# Mutating a nanobody against ribosome hibernation promoting factor

The starting design was a 121-residue nanobody (VHH) that the model could not place reliably on its target, ribosome hibernation promoting factor from Planctomycetota. The target sequence may represent a single domain of that protein.

Target: MSALENITIVARHLEITEAIKNYALQKAQKIKKFFEWILQIQVTLDIDGDNSHRAEMIVSVSRGPAMVAVASNPDMYRSIDLVVDKIEAQLKKHKGKIQTKIVRRKKPSTTETEGLESGAGA

Starting nanobody: QVQLVESGGGLVQAGGSLRLSCAASGFTGEVWRMEWYRQAPGKEREGVASIIRDGHGTRYADSVKGRFTISRDNAKNTVYLQMNSLKPEDTAVYYCNVQAVYWRRPPENYWGQGTQVTVSA

Predicted structure:
């Protein structure tokens, strides 16, 4: 499976420039590279009905439910940045939660678990 | 197997109200977007209203703003369209569309078979 081939940019109710499409693609590619367990990313670019641009992201991962986010802004580039930030926050939270819960609930069977947040408050 | 069950269509006088429902079942994923479309005879299908999970991101066609309200019940995977102050030009077959989000595969869209709404002068 190619990490580069599983990113889809969809436009709804508007025409997007190649520049905007490539910007969304570039941002999605960086996320996919950073989180290797991402399987697919769909970015939907739309109009929010009051002169506002909407960006939605749906991110499919190898473990757990898909992650979704939406952001709106008068500037489509900013909407893309905002929705990417929201997805990154969810991905980081999910990774930390899985690592913490697996270490505490299942026997420590993995080597090189760094003990991040082990025993720390919730 | 995914099923979409639409209901609530019928004949109503101008100025009246109807409430459409579309219940979605049989998903192994999560319903992300639910929309209503309509198609009048001899016309192209047009979007009417859209809602994404948790009520965020509602959208309405200009022709129905202020008269129609979309809502959803996530526990029942059901979308509603409350149609008030109906006009003869609202006469159409109304379709629901549901976008589901799945583990390990792309989102998919499903269409209902439609329900007729007829508004008499």
């Amino acid at each position: 499976m190619s990490a580069l081939e599983n990113i889809t940019i969809v436009a709804r109710h508007l025409e997007i420039t190649e520049a905007i499409k490539n910007y969304a693609l570039q941002k999605a590619q960086k996320i996919k590279k950073f989180f290797e367990w991402i399987l697919q990313i769909q970015v939907t670019l739309d109009i929010d009905g009051d002169n506002s641009h909407r960006a939605e992201m749906i991110v499919s991962v190898s473990r757990g439910p898909a992650m979704v986010a939406v952001a709106s802004n008068p500037d489509m580039y900013r909407s893309i940045d905002l929705v990417v930030d929201k997805i990154e926050a969810q991905l980081k939270k999910h990774k930390g939660k899985i690592q913490t819960k697996i270490v505490r609930r299942k026997k420590p069977s993995t080597t090189e678990t760094e003990g991040l947040e082990s025993g720390a408050g919730a | 197997q995914v099923q979409l069950v639409e209901s609530g269509g019928g004949l109503v006088q101008a100025g009246g109200s109807l409430r459409l429902s579309c219940a979605a079942s049989g998903f192994t994923g999560e319903v992300w977007r639910m929309e209503w479309y309509r198609q009048a005879p001899g016309k192209e299908r047009e979007g009417v209203a859209s809602i994404i999970r948790d009520g965020h991101g509602t959208r309405y066609a200009d022709s129905v703003k202020g008269r129609f309200t979309i809502s959803r019940d996530n526990a029942k995977n059901t979308v509603y369209l409350q149609m008030n102050s109906l006009k003869p030009e609202d006469t159409a077959v109304y379709y629901c569309n549901v976008q589901a989000v799945y583990w390990r595969r792309p989102p998919e869209n499903y269409w209902g078979q439609g329900t007729q709404v007829t508004v008499s002068a």

Every structure and every verdict on binding here was a computed prediction, not a measurement. Residues are numbered sequentially along each chain, without antibody conventions. Each round mutated the baseline, meaning the best design so far, and was judged against it.

## Round 1: V101W

The mutation V101W, in the binder's CDR3, ranked worse than the starting design. It exchanged a small branched side chain for a bulky indole ring. Neither design had a dependable pose, so the loss could not be traced to a contact.

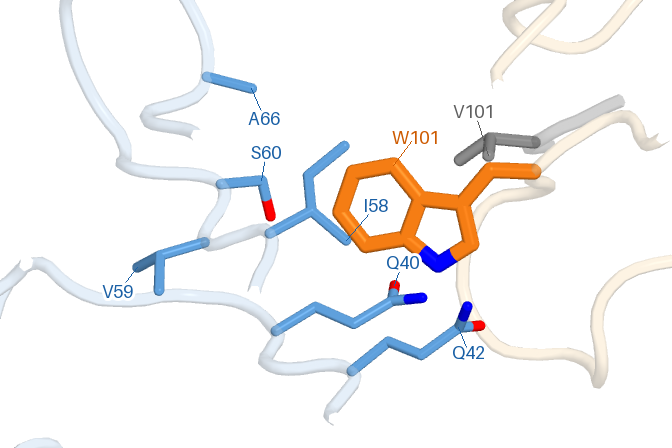
V101W near target Q40, I58 and S60, with the old binder overlaid on the new pose, the old side chain gray, the new one orange and target residues blue. The close-ups each come from a single predicted structure, whose polar contacts are dashed; only those that persist from model to model count as bonds in the text.

## Round 2: Q99E

Q99E, also in CDR3, underperformed in silico. Glutamate kept roughly the shape of glutamine but replaced a neutral amide with a negative charge. That charge may have been unwelcome, although the binder's placement was too uncertain to show why.

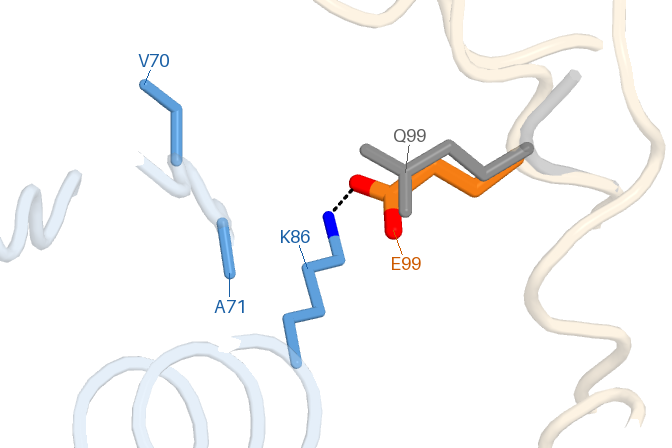
Q99E near target V70, A71 and K86, with the old binder overlaid on the new pose.

## Round 3: V101M

The predicted effect of V101M was negative. Methionine kept this CDR3 position hydrophobic while making it longer and more flexible. No trustworthy pose emerged, but the result suggested, together with round 1, that extra nonpolar bulk was not in itself useful here.

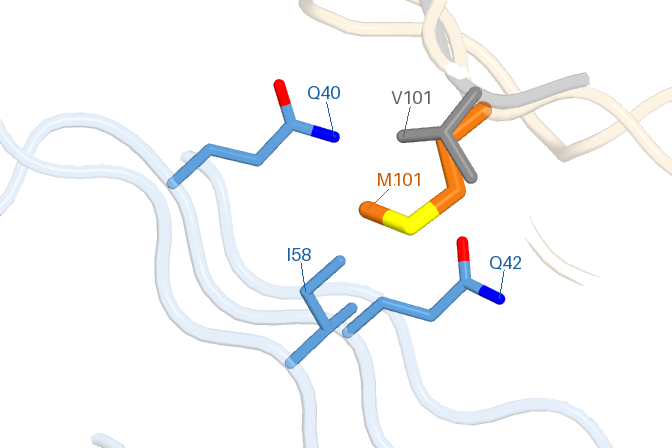
V101M near target Q40, Q42 and I58, with the old binder overlaid on the new pose.

## Round 4: I52R

With I52R in CDR2, the nanobody was less likely to bind, by the model. A compact hydrocarbon gave way to a long, positively charged side chain, which is costly to bury without a partner. There were no reliable contacts against which to test that explanation.

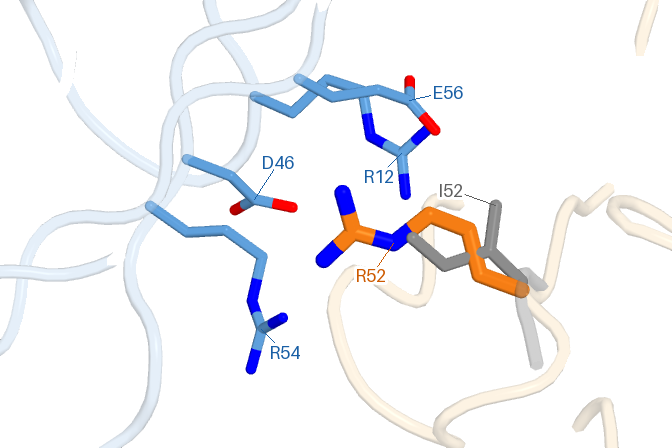
I52R near target R12, D46, R54 and E56, with the old binder overlaid on the new pose.

## Round 5: P107Q

P107Q, in CDR3, ranked below the baseline. Proline restricts the backbone, so glutamine may have loosened the loop. This inference rested on chemistry alone, since the pose remained unresolved.

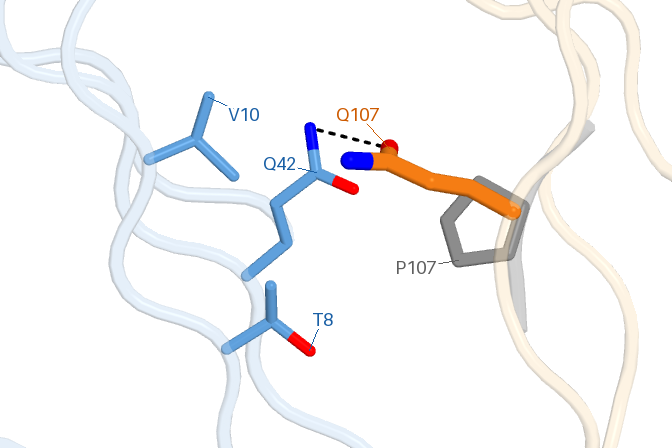
P107Q near target T8, V10 and Q42, with the old binder overlaid on the new pose.

## Round 6: I52T and P107A

Together, I52T in CDR2 and P107A in CDR3 underperformed in silico. Threonine made position 52 smaller and more polar, while alanine removed the proline ring. The binder still lacked a settled position, and neither mutation could be blamed separately.

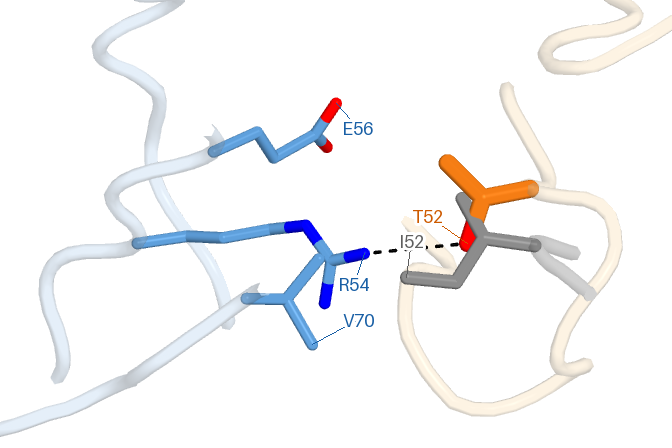
I52T with target R54, E56 and V70.

## Round 7: R53I

The CDR2 mutation R53I had a negative predicted effect. It traded a charged hydrogen-bond donor for a branched hydrophobic residue. With no credible arrangement of the complex, the arginine's contribution stayed unknown.

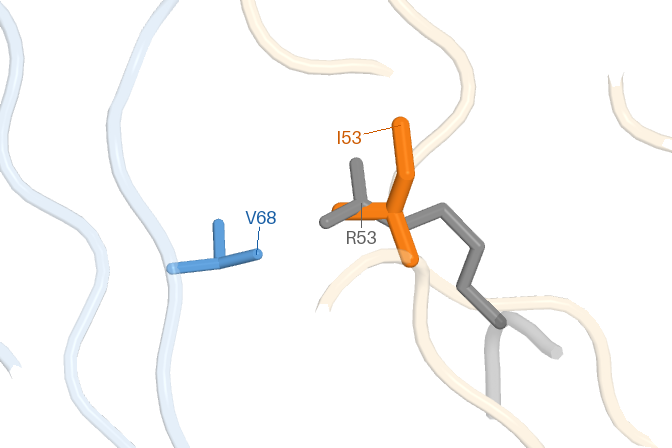
R53I with target V68.

## Round 8: R53V and Y102S

Combining R53V in CDR2 with Y102S in CDR3 gave a design that ranked worse. Both side chains shrank, one losing its charge and the other its aromatic ring. Their effects could not be separated or tied to contacts, and the starting design remained the baseline.

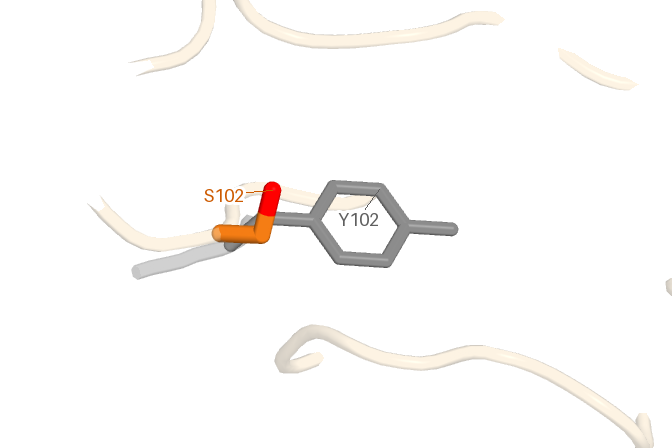
Y102S, with the old binder overlaid on the new pose and no target residue near enough to draw.

## Round 9: I52L

I52L, in CDR2, outperformed the starting design in silico and was carried forward. The model now placed the binder with some confidence, with L52 resting against target V70.

Leucine and isoleucine are isomers, but leucine branches one carbon farther from the backbone. The gain therefore probably came from shape, with leucine better able to reach the nonpolar valine on the target's strand.

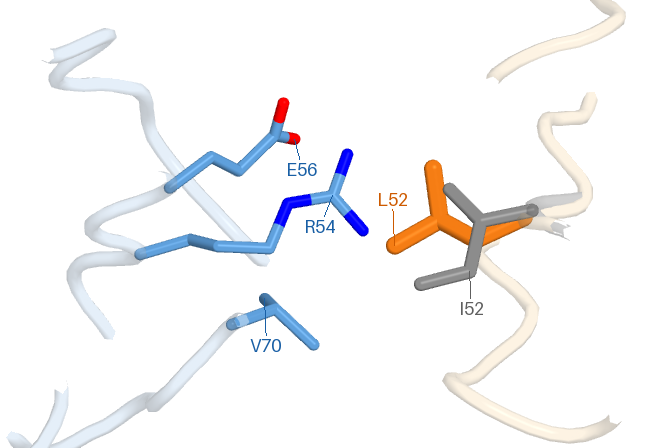
I52L near target R54, E56 and V70, with the old binder overlaid on the new pose.

## Round 10: V101L

V101L, in CDR3, ranked about level with the new baseline and was not kept. Binder V101 had lain against target I58, whereas leucine reached both I58 and A66. Elsewhere, the backbone of binder R105 gained a hydrogen bond to target S60, but binder L52 lost its packing with target V70. These changes may have offset one another.

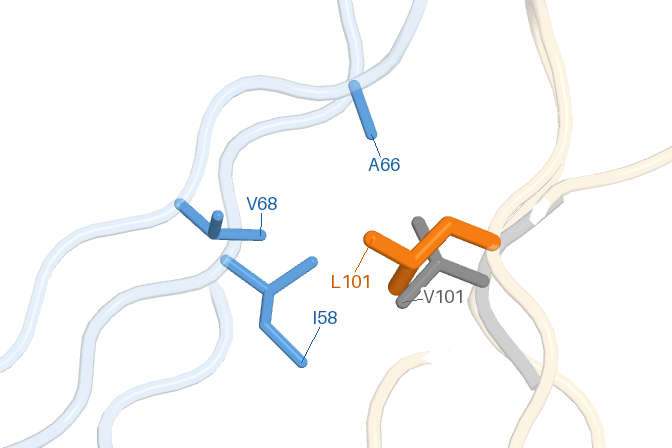
V101L with target I58, A66 and V68.

## Round 11: W103N

The predicted effect of W103N, in CDR3, was positive, and it joined I52L in the baseline. Tryptophan had leaned on G64 and P65 in a target loop. Asparagine kept the P65 contact and hydrogen-bonded to the backbone of target A66, while its own backbone bonded to that of target V61.

A small polar residue plausibly suited the loop's exposed backbone better than a large ring. This round alone could not distinguish the benefit of new bonds from that of reduced bulk.

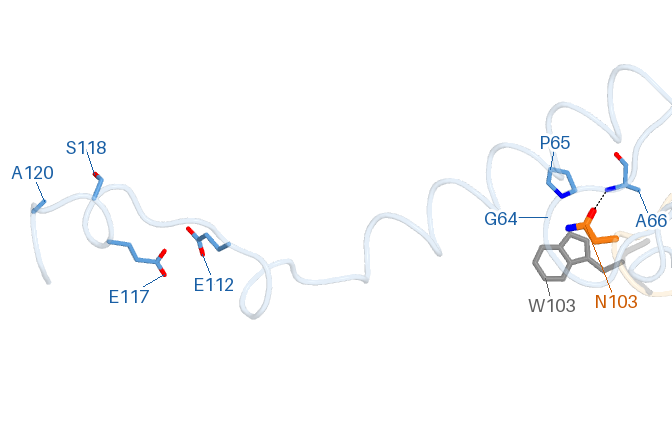
W103N with target residues including G64, P65 and A66.

## Round 12: R104G

R104G, the next position in CDR3, made binding less likely by the model and was discarded. Arginine had packed against target L39 and hydrogen-bonded to the backbone of target S62. Glycine offered only a backbone hydrogen bond to target S60.

Binder N103 also rearranged, trading its previous contacts for different hydrogen bonds to the backbones of target V61 and G64. Arginine had probably steadied this segment by combining a long aliphatic stem with a polar tip, and glycine's flexibility may have added to the loss.

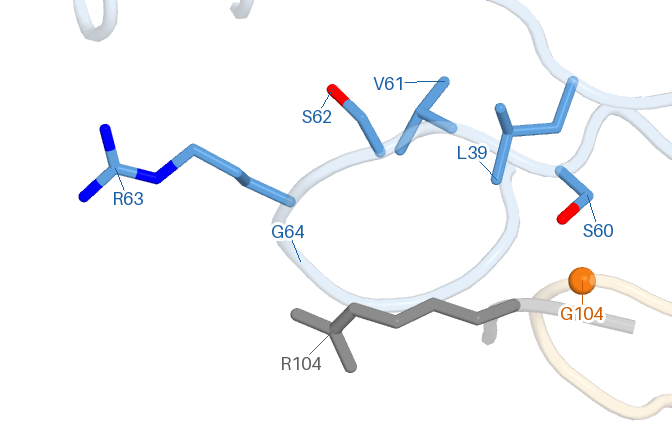
R104G with target L39 and S60 through G64.

## Round 13: L52K

L52K, in CDR2, ranked far worse, so leucine stayed. In the current baseline, L52 lay against target R54 and E56. With lysine, the model could no longer position the binder reliably.

Although target E56 might seem a natural partner for lysine, target R54 could have repelled it, and burying a charge carries its own cost. Arginine had also underperformed here, suggesting that the site disfavored long, positive side chains.

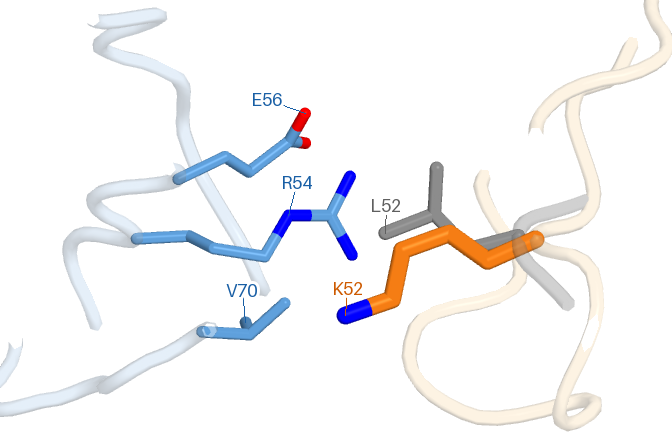
L52K near target R54, E56 and V70, with the variant overlaid on the earlier design's pose.

## Round 14: N103S

The predicted effect of N103S, in CDR3, was roughly neutral, and asparagine was retained. Serine gave up the hydrogen bonds to target V61 and A66 and only grazed P65 and its surroundings. Meanwhile, the backbone of binder Y102 gained a hydrogen bond to target S60.

That bond may have compensated. Alternatively, much of the gain in round 11 may have come simply from removing tryptophan.

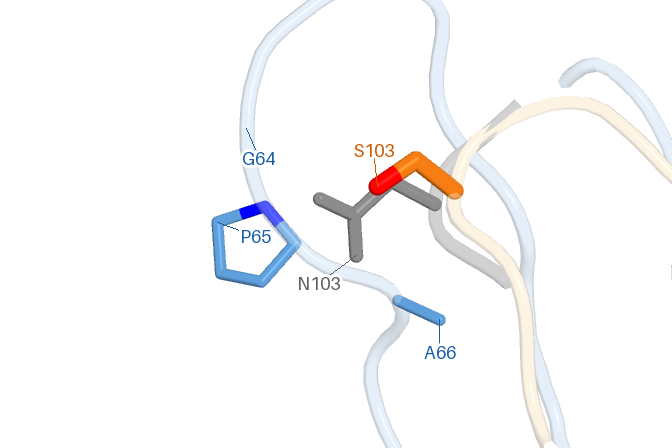
N103S with target G64, P65 and A66.

## Round 15: S50D and Q99L

S50D in CDR2 and Q99L in CDR3 together outperformed the baseline in silico, and both were kept. Binder S50 had only brushed target R12. Aspartate formed a salt bridge with target R54, although it also sat near the like charge of target D46.

Binder Q99 had lightly touched target Q42 and I58, and leucine made only a glancing contact with I58. Binder N103 lost its backbone bond to target V61. The salt bridge offered a plausible explanation for the gain, but neither mutation was tested alone, so the credit belonged to the pair.

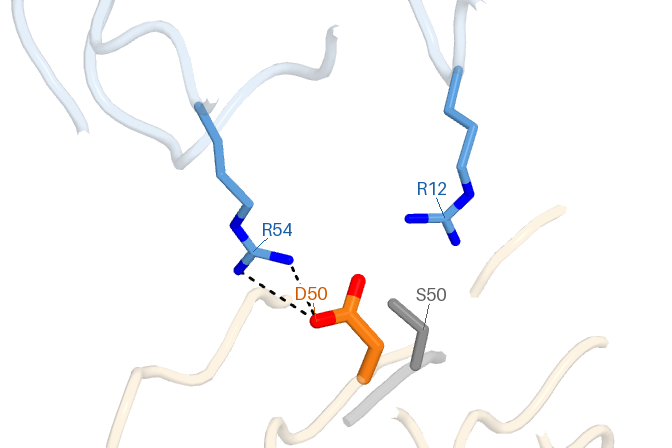
S50D with target R12 and R54.

## The final design

The best design carried S50D, I52L, Q99L and W103N. It ranked far better than the start, and its predicted interface was moderately confident.

Final nanobody: QVQLVESGGGLVQAGGSLRLSCAASGFTGEVWRMEWYRQAPGKEREGVADILRDGHGTRYADSVKGRFTISRDNAKNTVYLQMNSLKPEDTAVYYCNVLAVYNRRPPENYWGQGTQVTVSA

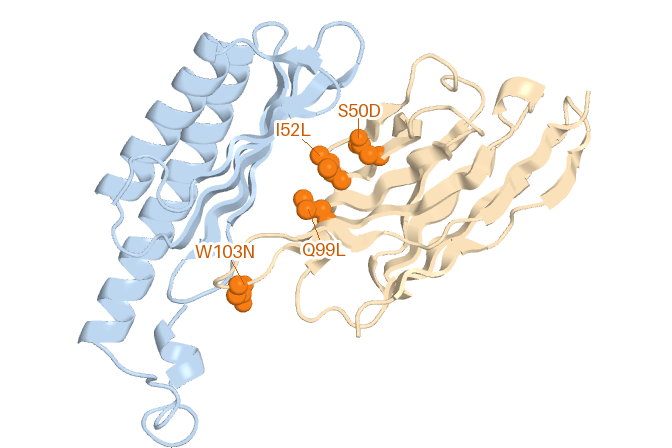
The final complex, with the target pale blue, the binder pale orange and the side chains that differ from the start as orange spheres.

## What this target wants from a binder

The predictions favored complementary charges beside close nonpolar packing on the target's strands. Binder R33, E35 and D50 formed salt bridges with target E56, R12 and R54, respectively, although R33 also lay near the positive target R12. Binder W32, Y37 and R59 added hydrogen bonds to target E56, R12 and H13, in that order. Of these binder positions only 50 was varied, so the others' importance rested on the modeled structure alone.

Target I58, V68 and V70 provided the hydrophobic surface, covered by binder W32, L52, H56, V101 and P107. The model preferred leucine at binder position 52 and accepted valine or leucine at 101. Near the target's loop, it favored a small polar residue at 103, either asparagine or serine, and arginine at 104 to reach target L39 and S62. Binder R105 and P106 extended the interface to target Q40. Aspartate at 50 and leucine at 99 were supported only as a pair.

The predictions argued against a positive side chain at binder position 52, tryptophan at 103 and glycine at 104. They also disfavored tryptophan or methionine at 101, glutamate at 99, isoleucine at 53 and glutamine at 107, though these were tested only before the binder had a reliable pose.